Walking through a minibinder designed against tropomyosin alpha-4, one step at a time

The target is the tropomyosin alpha-4 chain, a member of a family of coiled-coil proteins that bind along actin filaments. Its sequence, as modeled here, was: MKVIENQAMKDEERMEIQELHLKELEAASEKYPEKEDKYEEESKLLSEKLKDTETRTEFAERTVAKLEKTINDLEEKFAQTEEENVGLHQTLDQTLNNLTLYNPKRKSLVPTETPVSSFLPCKKLLLLLHLRFAGNVKPIMNT

The binder was a three-helix minibinder of 86 residues, and it started as: SDDDDDSSEEVVERVREVFKKALSRVEERIDDPGASPGDVRRFMLRILRVMERELKELIDALPDDSDELRAMLEIVEEALDILENS

A model of the two together, with the target as the first chain:
């Protein structure tokens, strides 16, 4: 009788230990899949953010290249206009001289020298733009 | 995060450099004997309008990092207003 009761108490104690061990294994088993799912979600979010950043950077780089090219094209057109103006002035002077209507007092129809004061509004604006773009362009909100 | 900020700063610096280079070229043209004030004014207007357009596109593409680009756009728009009304 007493031996059977001692065996039952040992068996019950072993069951309690095994049940606790099973609960520990179940908790660990749940923790690893949850961590794996969290890392997978974080990896997907980081990958999407990286792709979005790359797309924005590529567009910004193309836009700056487009800006540079367009400005270079505008400068080339300006240089062509300037060359045409010089050529027209020379042709006009030759034509007037060939018509034997030459008068030493007559001034060219196209000025050969433009007074510096005629550019003063553009020079003032250039100075303003250089100052604002050469310095710190980050606005400081001071009152 | 820091890499994003560095990329936006690089874009802003490239835009600033392109514009400064364009302004320097306008300045050189004023000194040329064939230049006329009307042609120089037109050249400046075209540069400023291109800058305005491309800055707006950059601001739309980089909304989180656009404070410096917006400051530059305000300067360009102010310059356009001065030049168009002069």
């Amino acid at each position: 009788m007493k031996v059977i009761e001692n065996q039952a108490m040992k068996d019950e104690e072993r069951m309690e230990i095994q049940e606790l061990h099973l609960k520990e294994l179940e908790a660990a088993s749940e923790k690893y899949p949850e961590k794996e799912d969290k890392y997978e979600e974080e990896s997907k979010l980081l990958s999407e953010k990286l792709k979005d950043t790359e797309t924005r950077t590529e567009f910004a780089e193309r836009t700056v290249a487009k800006l540079e090219k367009t400005i270079n094209d505008l400068e080339e057109k300006f240089a062509q206009t300037e060359e045409e103006n010089v050529g027209l002035h020379q042709t006009l002077d030759q034509t007037l001289n060939n018509l034997t209507l030459y008068n030493p007092k007559r001034k060219s129809l196209v000025p050969t020298e433009t007074p510096v004061s005629s550019f003063l509004p553009c020079k003032k604006l250039l100075l303003l733009l250089h100052l604002r773009f050469a310095g710190n362009v980050k606005p400081i909100m001071n009152t | 995060s820091d890499d994003d900020d560095d990329s936006s700063e690089e874009v802003v610096e490239r835009v600033r450099e392109v514009f400064k280079k364009a302004l320097s070229r306008v300045e050189e043209r004023i000194d040329d004997p064939g230049a006329s004030p009307g042609d120089v004014r037109r050249f400046m207007l075209r540069i400023l309008r291109v800058m305005e357009r491309e800055l707006k596109e950059l601001i739309d593409a980089l909304p989180d990092d656009s404070d410096e680009l917006r400051a530059m756009l305000e300067i360009v728009e102010e310059a356009l207003d001065i030049l168009e009304n002069s």

No binding was ever measured; every structure, contact and effect described below came out of a structure prediction model.

The site had two helical parts. One ran from L50 to V86 and showed a nonpolar stripe (V64, L67, I71, L74, F78) flanked by charged residues, among them E61, K66, E68, E75 and E82. The other, from S118 to A134, offered F119, L125, L126, L129 and F133, with K123 and R132 nearby. Binder helices 1 and 2 lay against both parts, while helix 3 touched only the second. At each step, substitutions were made on the best design so far, called the parent.

The opening step combined D4A, K20Y and L58Q. In the parent, D4 and K20 on helix 1 made only light contact, D4 with T53 and K20 with H130, F133 and A134. L58 on helix 2 packed against A60 and T63. The triple variant was predicted to bind far more weakly than the parent, which was kept. The model gave no reliable placement, so the new contacts cannot be read. Putting a polar glutamine where a leucine had packed may have contributed, but the three substitutions were not separated.

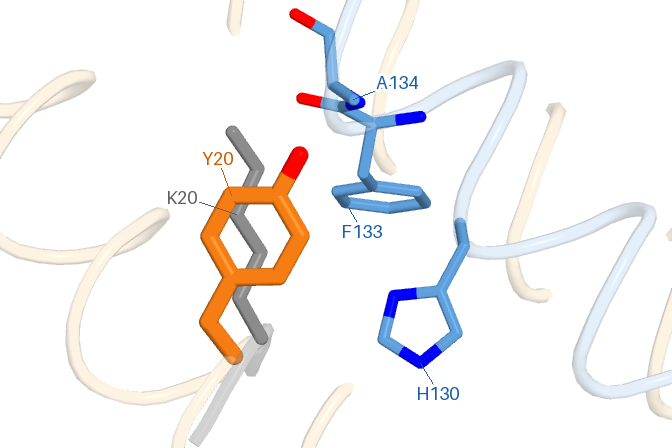
K20Y near target residues H130, F133 and A134, with the variant laid onto the earlier pose; the old side chain is gray, the new one orange and the target's residues blue. Here and below, any dashes link polar atoms that lie close in one sampled model; the text counts only contacts that most of the models share.

Next came E9I and A22Q, both on helix 1. E9 had no steady contact with the target, whereas A22 sat against I71. The modeled complex suggested that the pair greatly loosened binding relative to the parent, which stayed in place. Again the pose was too uncertain to interpret. Glutamine is larger and more polar than alanine, which probably suits a spot facing I71 poorly, though E9I may share the blame.

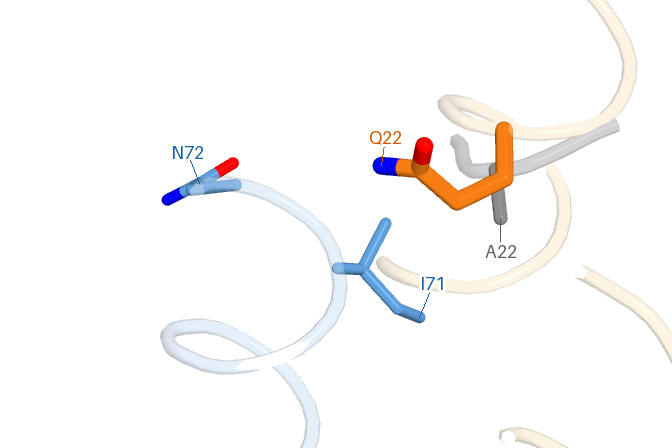
A22Q beside target residues I71 and N72.

The following step paired D4Q with L83I. D4 still only grazed T53, and L83 on helix 3 packed on L125. There was reason to expect binding neither stronger nor weaker than the parent's, and the parent was retained. Q4 now packed on T53, I83 kept L125, and neighboring I82 reached L125 too, while R16 lost its packing on F133. Leucine and isoleucine are both nonpolar and similar in size, which may be why L125 accommodated either.

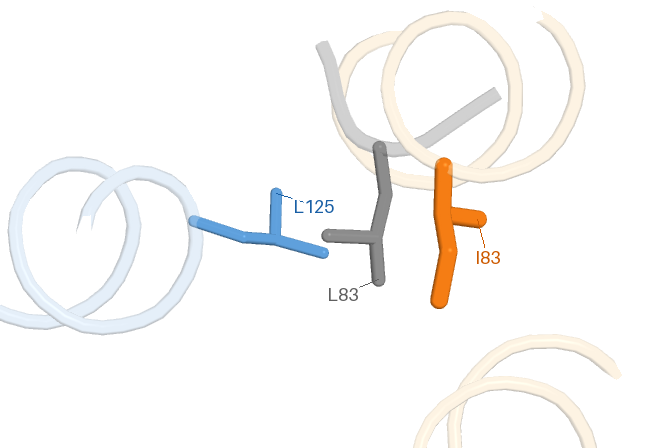
L83I against target residue L125.

S7R and L23I were then tried together on helix 1. S7 had no steady contact, and L23 packed on L126, L129 and H130. The variant's predicted engagement with the target intensified, and it became the new parent. R7 packed on T57 and formed a salt bridge with E61, a natural match of opposite charges. I23 kept L129 and H130 but gave up L126. D4 and V11 also gained contacts, while R16 lost its hydrogen bond to the backbone of F133. The new salt bridge is a plausible source of the gain, but this step alone cannot divide the credit.

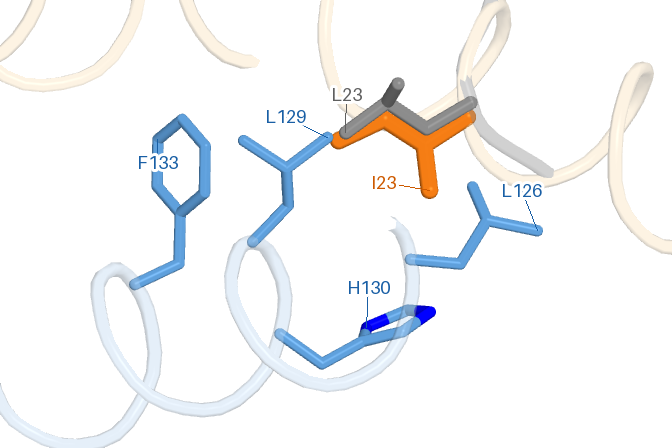
L23I among target residues L126, L129, H130 and F133.

V18F, G34Y and I47M followed. V18 on helix 1 packed on L67, E68 and I71; G34, in the loop between helices 1 and 2, made a backbone hydrogen bond to N85; and I47 on helix 2 packed on I71. The modeled variant engaged the target about as strongly as the parent did, so the parent did not change. F18 shifted to E68, I71 and N72, Y34 packed on V86 and H89, and M47 held I71. V15 and M51 gained contacts while V11 and E27 lost some, so gains and losses may simply have offset each other.

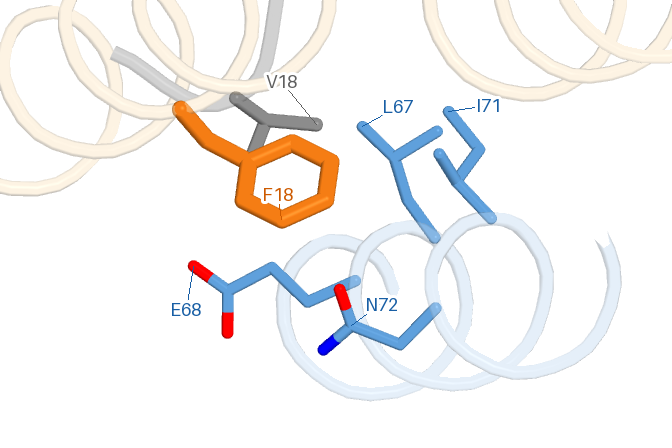
V18F near target residues L67, E68, I71 and N72.

I23L and R41Y came next. I23 packed on L129 and H130, and R41 on helix 2 only brushed C122. With both substitutions, the binder's predicted hold on the target loosened, and the parent was kept. L23 packed on L126 and L129, Y41 touched C122 as lightly as the arginine had, and V40 lost its contact with C122. F19 and A79 both gained L129, so the contacts do not clearly explain the decline.

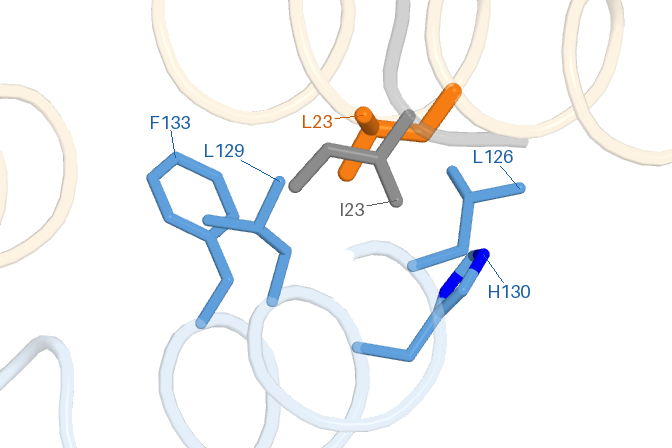
I23L among target residues L126, L129, H130 and F133.

R7K and A35K were then combined. R7 packed on T57 and paired with E61, while A35, in the loop before helix 2, packed on F119. The variant was predicted to show far weaker binding than the parent, which remained. K7 packed on T53 and no longer formed the salt bridge with E61, and V11 lost its contacts with E61 and V64. K35 packed on E82. Lysine keeps the positive charge, so the lost pairing, rather than charge itself, is the likelier concern at position 7; the effect of A35K was not isolated.

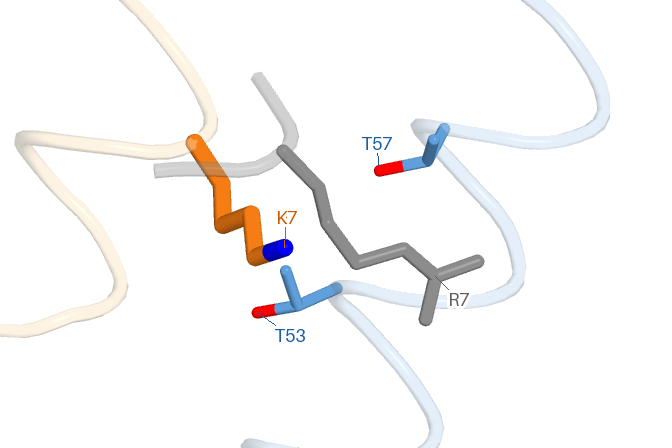
R7K near target residues T53 and T57, with the old binder laid onto the new pose.

The next three substitutions were S36K, L58E and I75V. S36 barely reached F119, L58 packed on A60, T63 and V64, and I75 on helix 3 packed on R132. The modeled complex suggested that this combination loosened binding drastically compared with the parent, which was retained. No dependable pose emerged. A charged glutamate is a poor replacement for a leucine in nonpolar packing, a likely but unproven part of the problem.

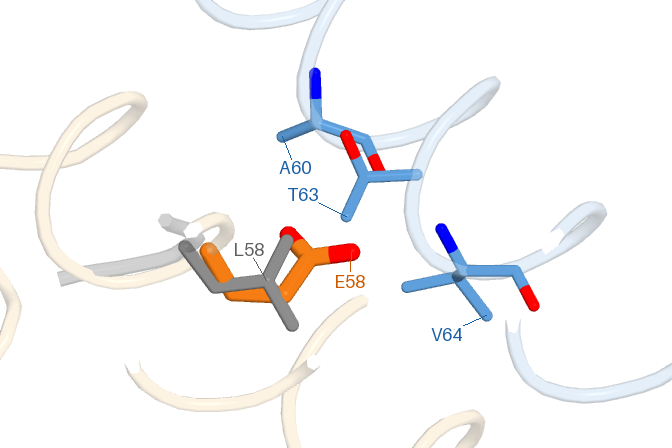
L58E near target residues A60, T63 and V64, with the variant laid onto the earlier pose.

R14Q, F19I and G38E were introduced together. On helix 1, R14 packed on V64 and formed a salt bridge with E68, and F19 packed on F133. G38, at the start of helix 2, had no steady contact. There was reason to expect stronger binding to the target, and this variant became the new parent. Q14 only skimmed V64, I19 kept F133, and E38 still touched nothing steadily. V15 gained V64, and A22 and M51 gained I71, while V18 and I47 lost I71. Since a salt bridge disappeared, the contacts do not readily explain the improvement.

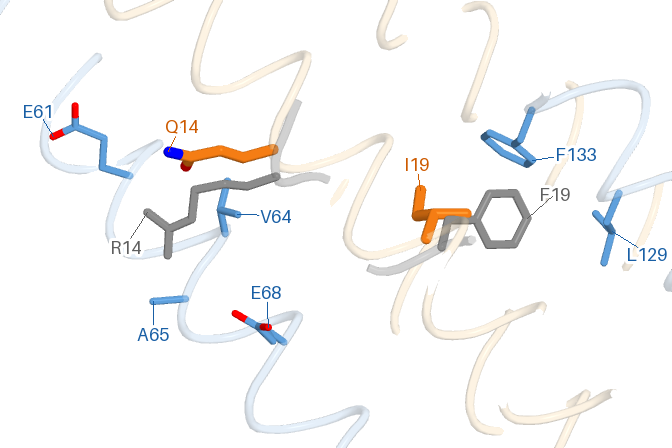
R14Q and F19I, shown with target residues E61, V64, A65, E68, L129 and F133.

V40Q and L48I were tested on helix 2. V40 packed on F78, F119 and C122, bridging the two parts of the site, and L48 lightly touched L129. The variant's predicted engagement with the target faded severely, and the parent stayed. Q40 merely grazed F78 and C122 and lost F119, while I48 lightly touched L125 and L129. A polar amide probably fits poorly between two phenylalanines, although L48I was present as well.

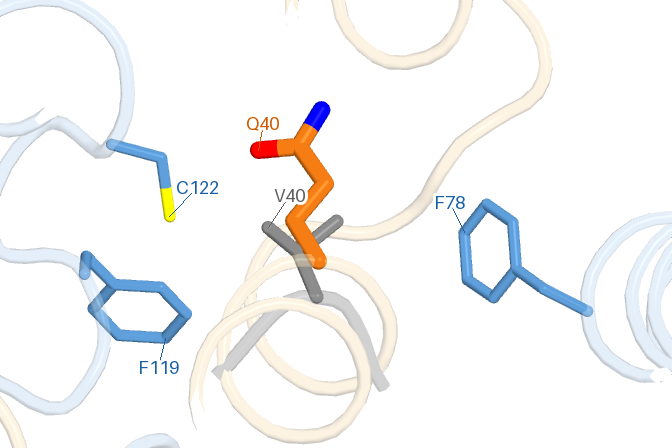
V40Q among target residues F78, F119 and C122.

D4E and E57Q formed the next pair. D4 packed on T53, and E57 on helix 2 lightly touched F59, T63 and K66. The modeled variant engaged the target about as strongly as the parent, which was kept. E4 lost steady contact, while Q57 packed on F59. One contact faded as another firmed up, which may account for the even result.

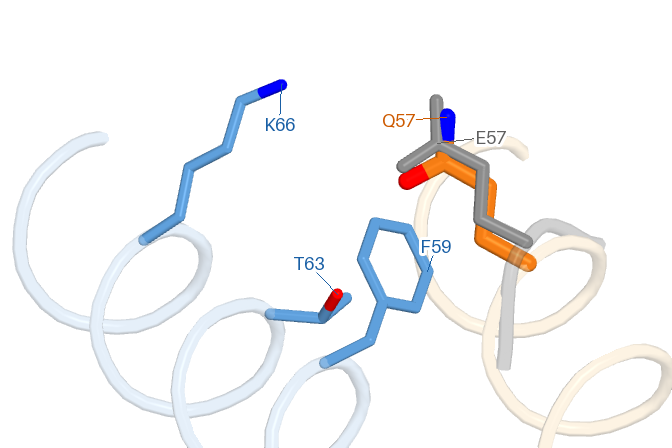
E57Q near target residues F59, T63 and K66.

I30A and F43L came next. I30 on helix 1 packed on F119 and K123, and F43 on helix 2 packed on L74, E75 and F78. With these substitutions, the predicted hold on the target loosened, and the parent remained. A30 only grazed F119, K123 and L126, while L43 kept L74 and F78. Nearby, D31 lost its salt bridge with K123, and G34 lost its backbone hydrogen bond to N85. Alanine's small side chain probably left F119 less well covered, but F43L was not ruled out as a cause.

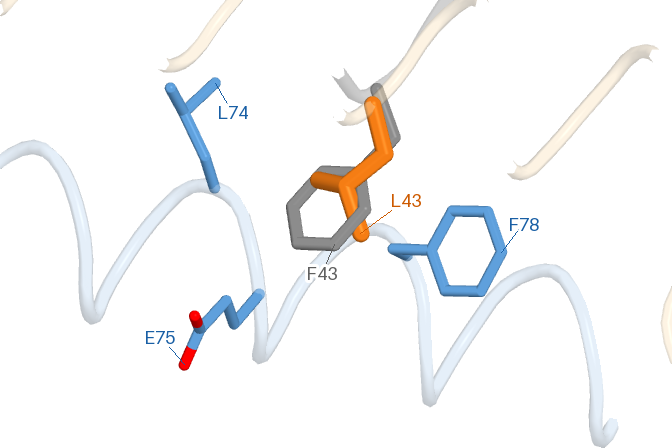
F43L near target residues L74, E75 and F78.

I30A returned alongside S1V and A79V. S1, in the flexible start of the chain, barely touched L50; I30 packed on F119 and K123; and A79 on helix 3 packed on L125 and L129. The variant was predicted to bind more weakly than the parent, so the parent stood. V1 had no steady contact, A30 kept only F119, and V79 held the same two leucines. G34 again lost its hydrogen bond to N85. The smaller side chain at position 30 is again a reasonable suspect, though not an isolated one.

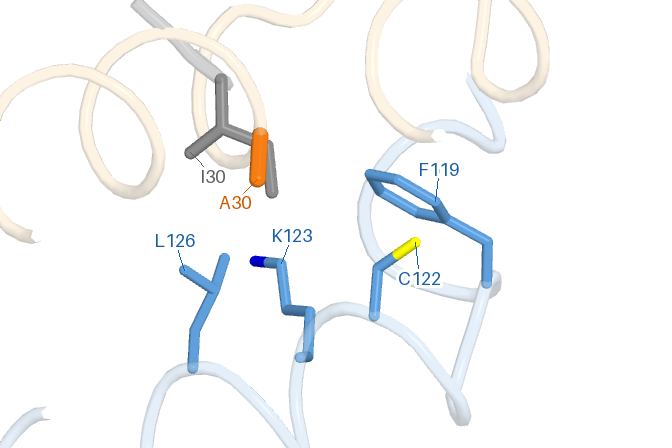
I30A near target residues F119, C122, K123 and L126.

V15F, K20L and F43L were then combined. V15 and K20 on helix 1 packed on V64 and F133 respectively, and F43 packed on L74, E75 and F78. The modeled complex suggested tighter binding than the parent's, and the variant became the new parent. F15 reached both V64 and L67, L20 packed on F133 and A134, and L43 kept L74 and F78. I47 gained I71 and V50 gained L67, while D31 lost its salt bridge with K123. More nonpolar surface on helix 1 against a nonpolar stretch of target is a sensible explanation, but the three effects were not separated.

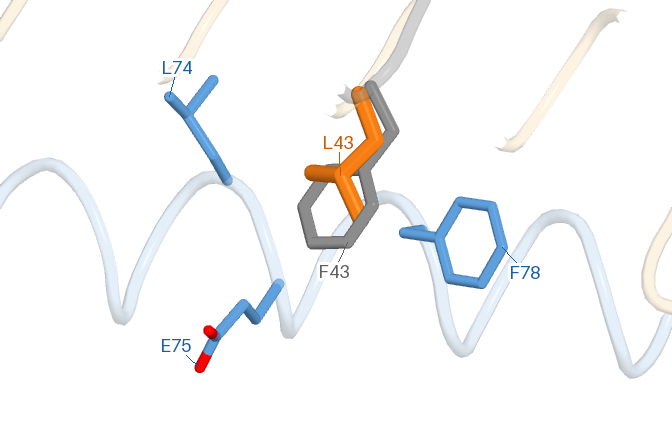
F43L near target residues L74, E75 and F78.

The next combination was A35E, V40I and L48G. A35 lightly touched E82 and F119, V40 packed on F78, F119 and C122, and L48 packed on L129. There was reason to expect much weaker binding to the target, and the parent was kept. No trustworthy pose was produced. E35 would place a negative charge near E82, and glycine has no side chain to cover L129. Either could have hurt, and V40I cannot be cleared.

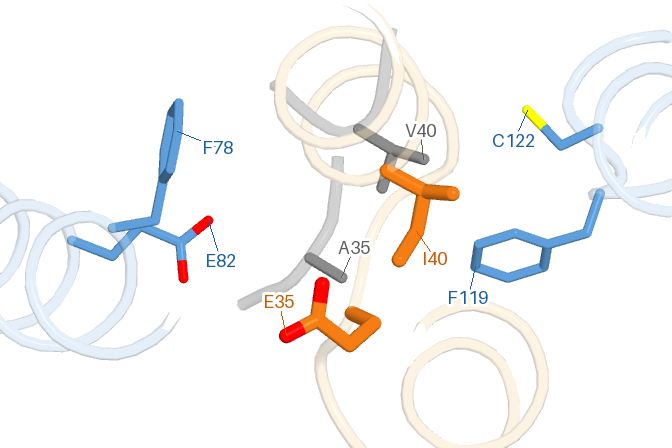
V40I and A35E near target residues F78, E82, F119 and C122.

R7E and A35R followed. R7 packed on T57 and paired with E61, and A35 lightly touched E82 and F119. The variant's predicted engagement with the target dropped sharply, and the parent was retained. E7 only grazed T53. R35 formed a salt bridge with E82, and D31 regained one with K123, yet neither rescued the design. Reversing the charge at position 7, close to E61, is the likeliest reason, though A35R changed alongside it.

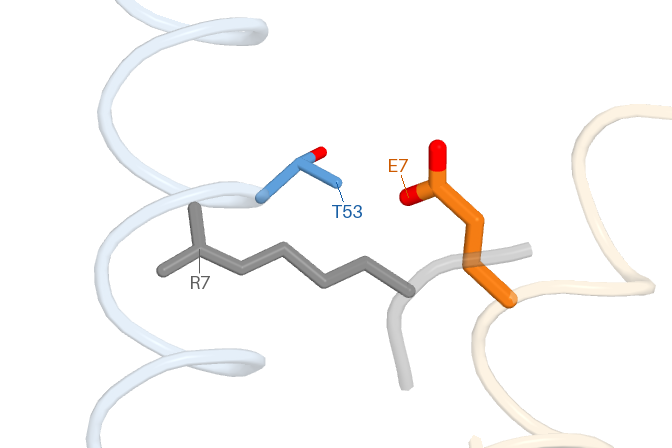
R7E near target residue T53, with the old binder laid onto the new pose.

The best design overall was therefore the parent that emerged from combining V15F, K20L and F43L. It also carried S7R, L23I, R14Q, F19I and G38E, and its predicted binding was far stronger than the starting design's. Its sequence was: SDDDDDRSEEVVEQFREVILKAISRVEERIDDPGASPEDVRRLMLRILRVMERELKELIDALPDDSDELRAMLEIVEEALDILENS

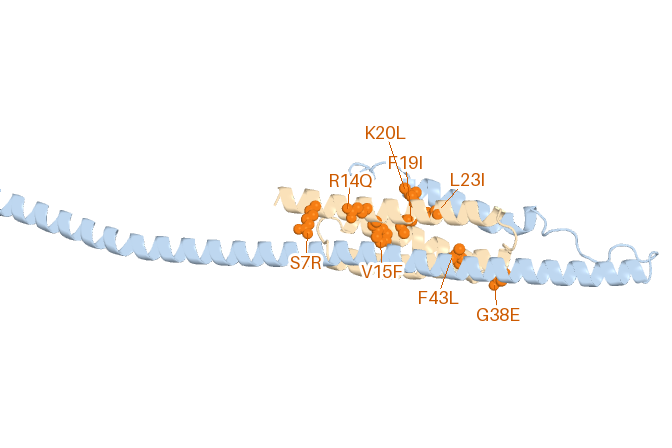
The whole final complex, with the target in pale blue, the binder in pale orange, and the side chains that differ from the start as orange spheres.

Taken together, the predictions favor a binder that covers this target's nonpolar stripe with nonpolar side chains and places charges only where they find partners. On helix 1, V11, F15, V18 and A22 cover A60 through I71, while I19 and L20 face F133 and I23 packs on L129. I30 reaches F119, and both tries at shrinking it to alanine, each made with other substitutions, were predicted to weaken binding. On helix 2, V40, L43, M44, I47, V50 and L58 should stay nonpolar; glutamine at 40, and glutamine or glutamate at 58, appeared only in combinations that fared much worse. A79 and L83 on helix 3 suit L125, where isoleucine at 83 also seemed acceptable.

Among the charges, R7 with E61, R25 with E75, R29 with E82, E54 with K66 and E78 with R132 are the pairs to preserve. Lysine and glutamate at position 7 both accompanied large predicted losses, though position 35 changed each time. Position 35 itself is best left as alanine, since lysine, glutamate and arginine there all came with poor outcomes, never tested alone. Isoleucine at 23 looks preferable to leucine, with the same caution. Position 4 appears forgiving: glutamine and glutamate there each came in a pair that left predicted binding about the same. What to avoid, then, is a polar group facing the nonpolar stripe, a negative charge beside E61 or E82, and a smaller side chain over F119.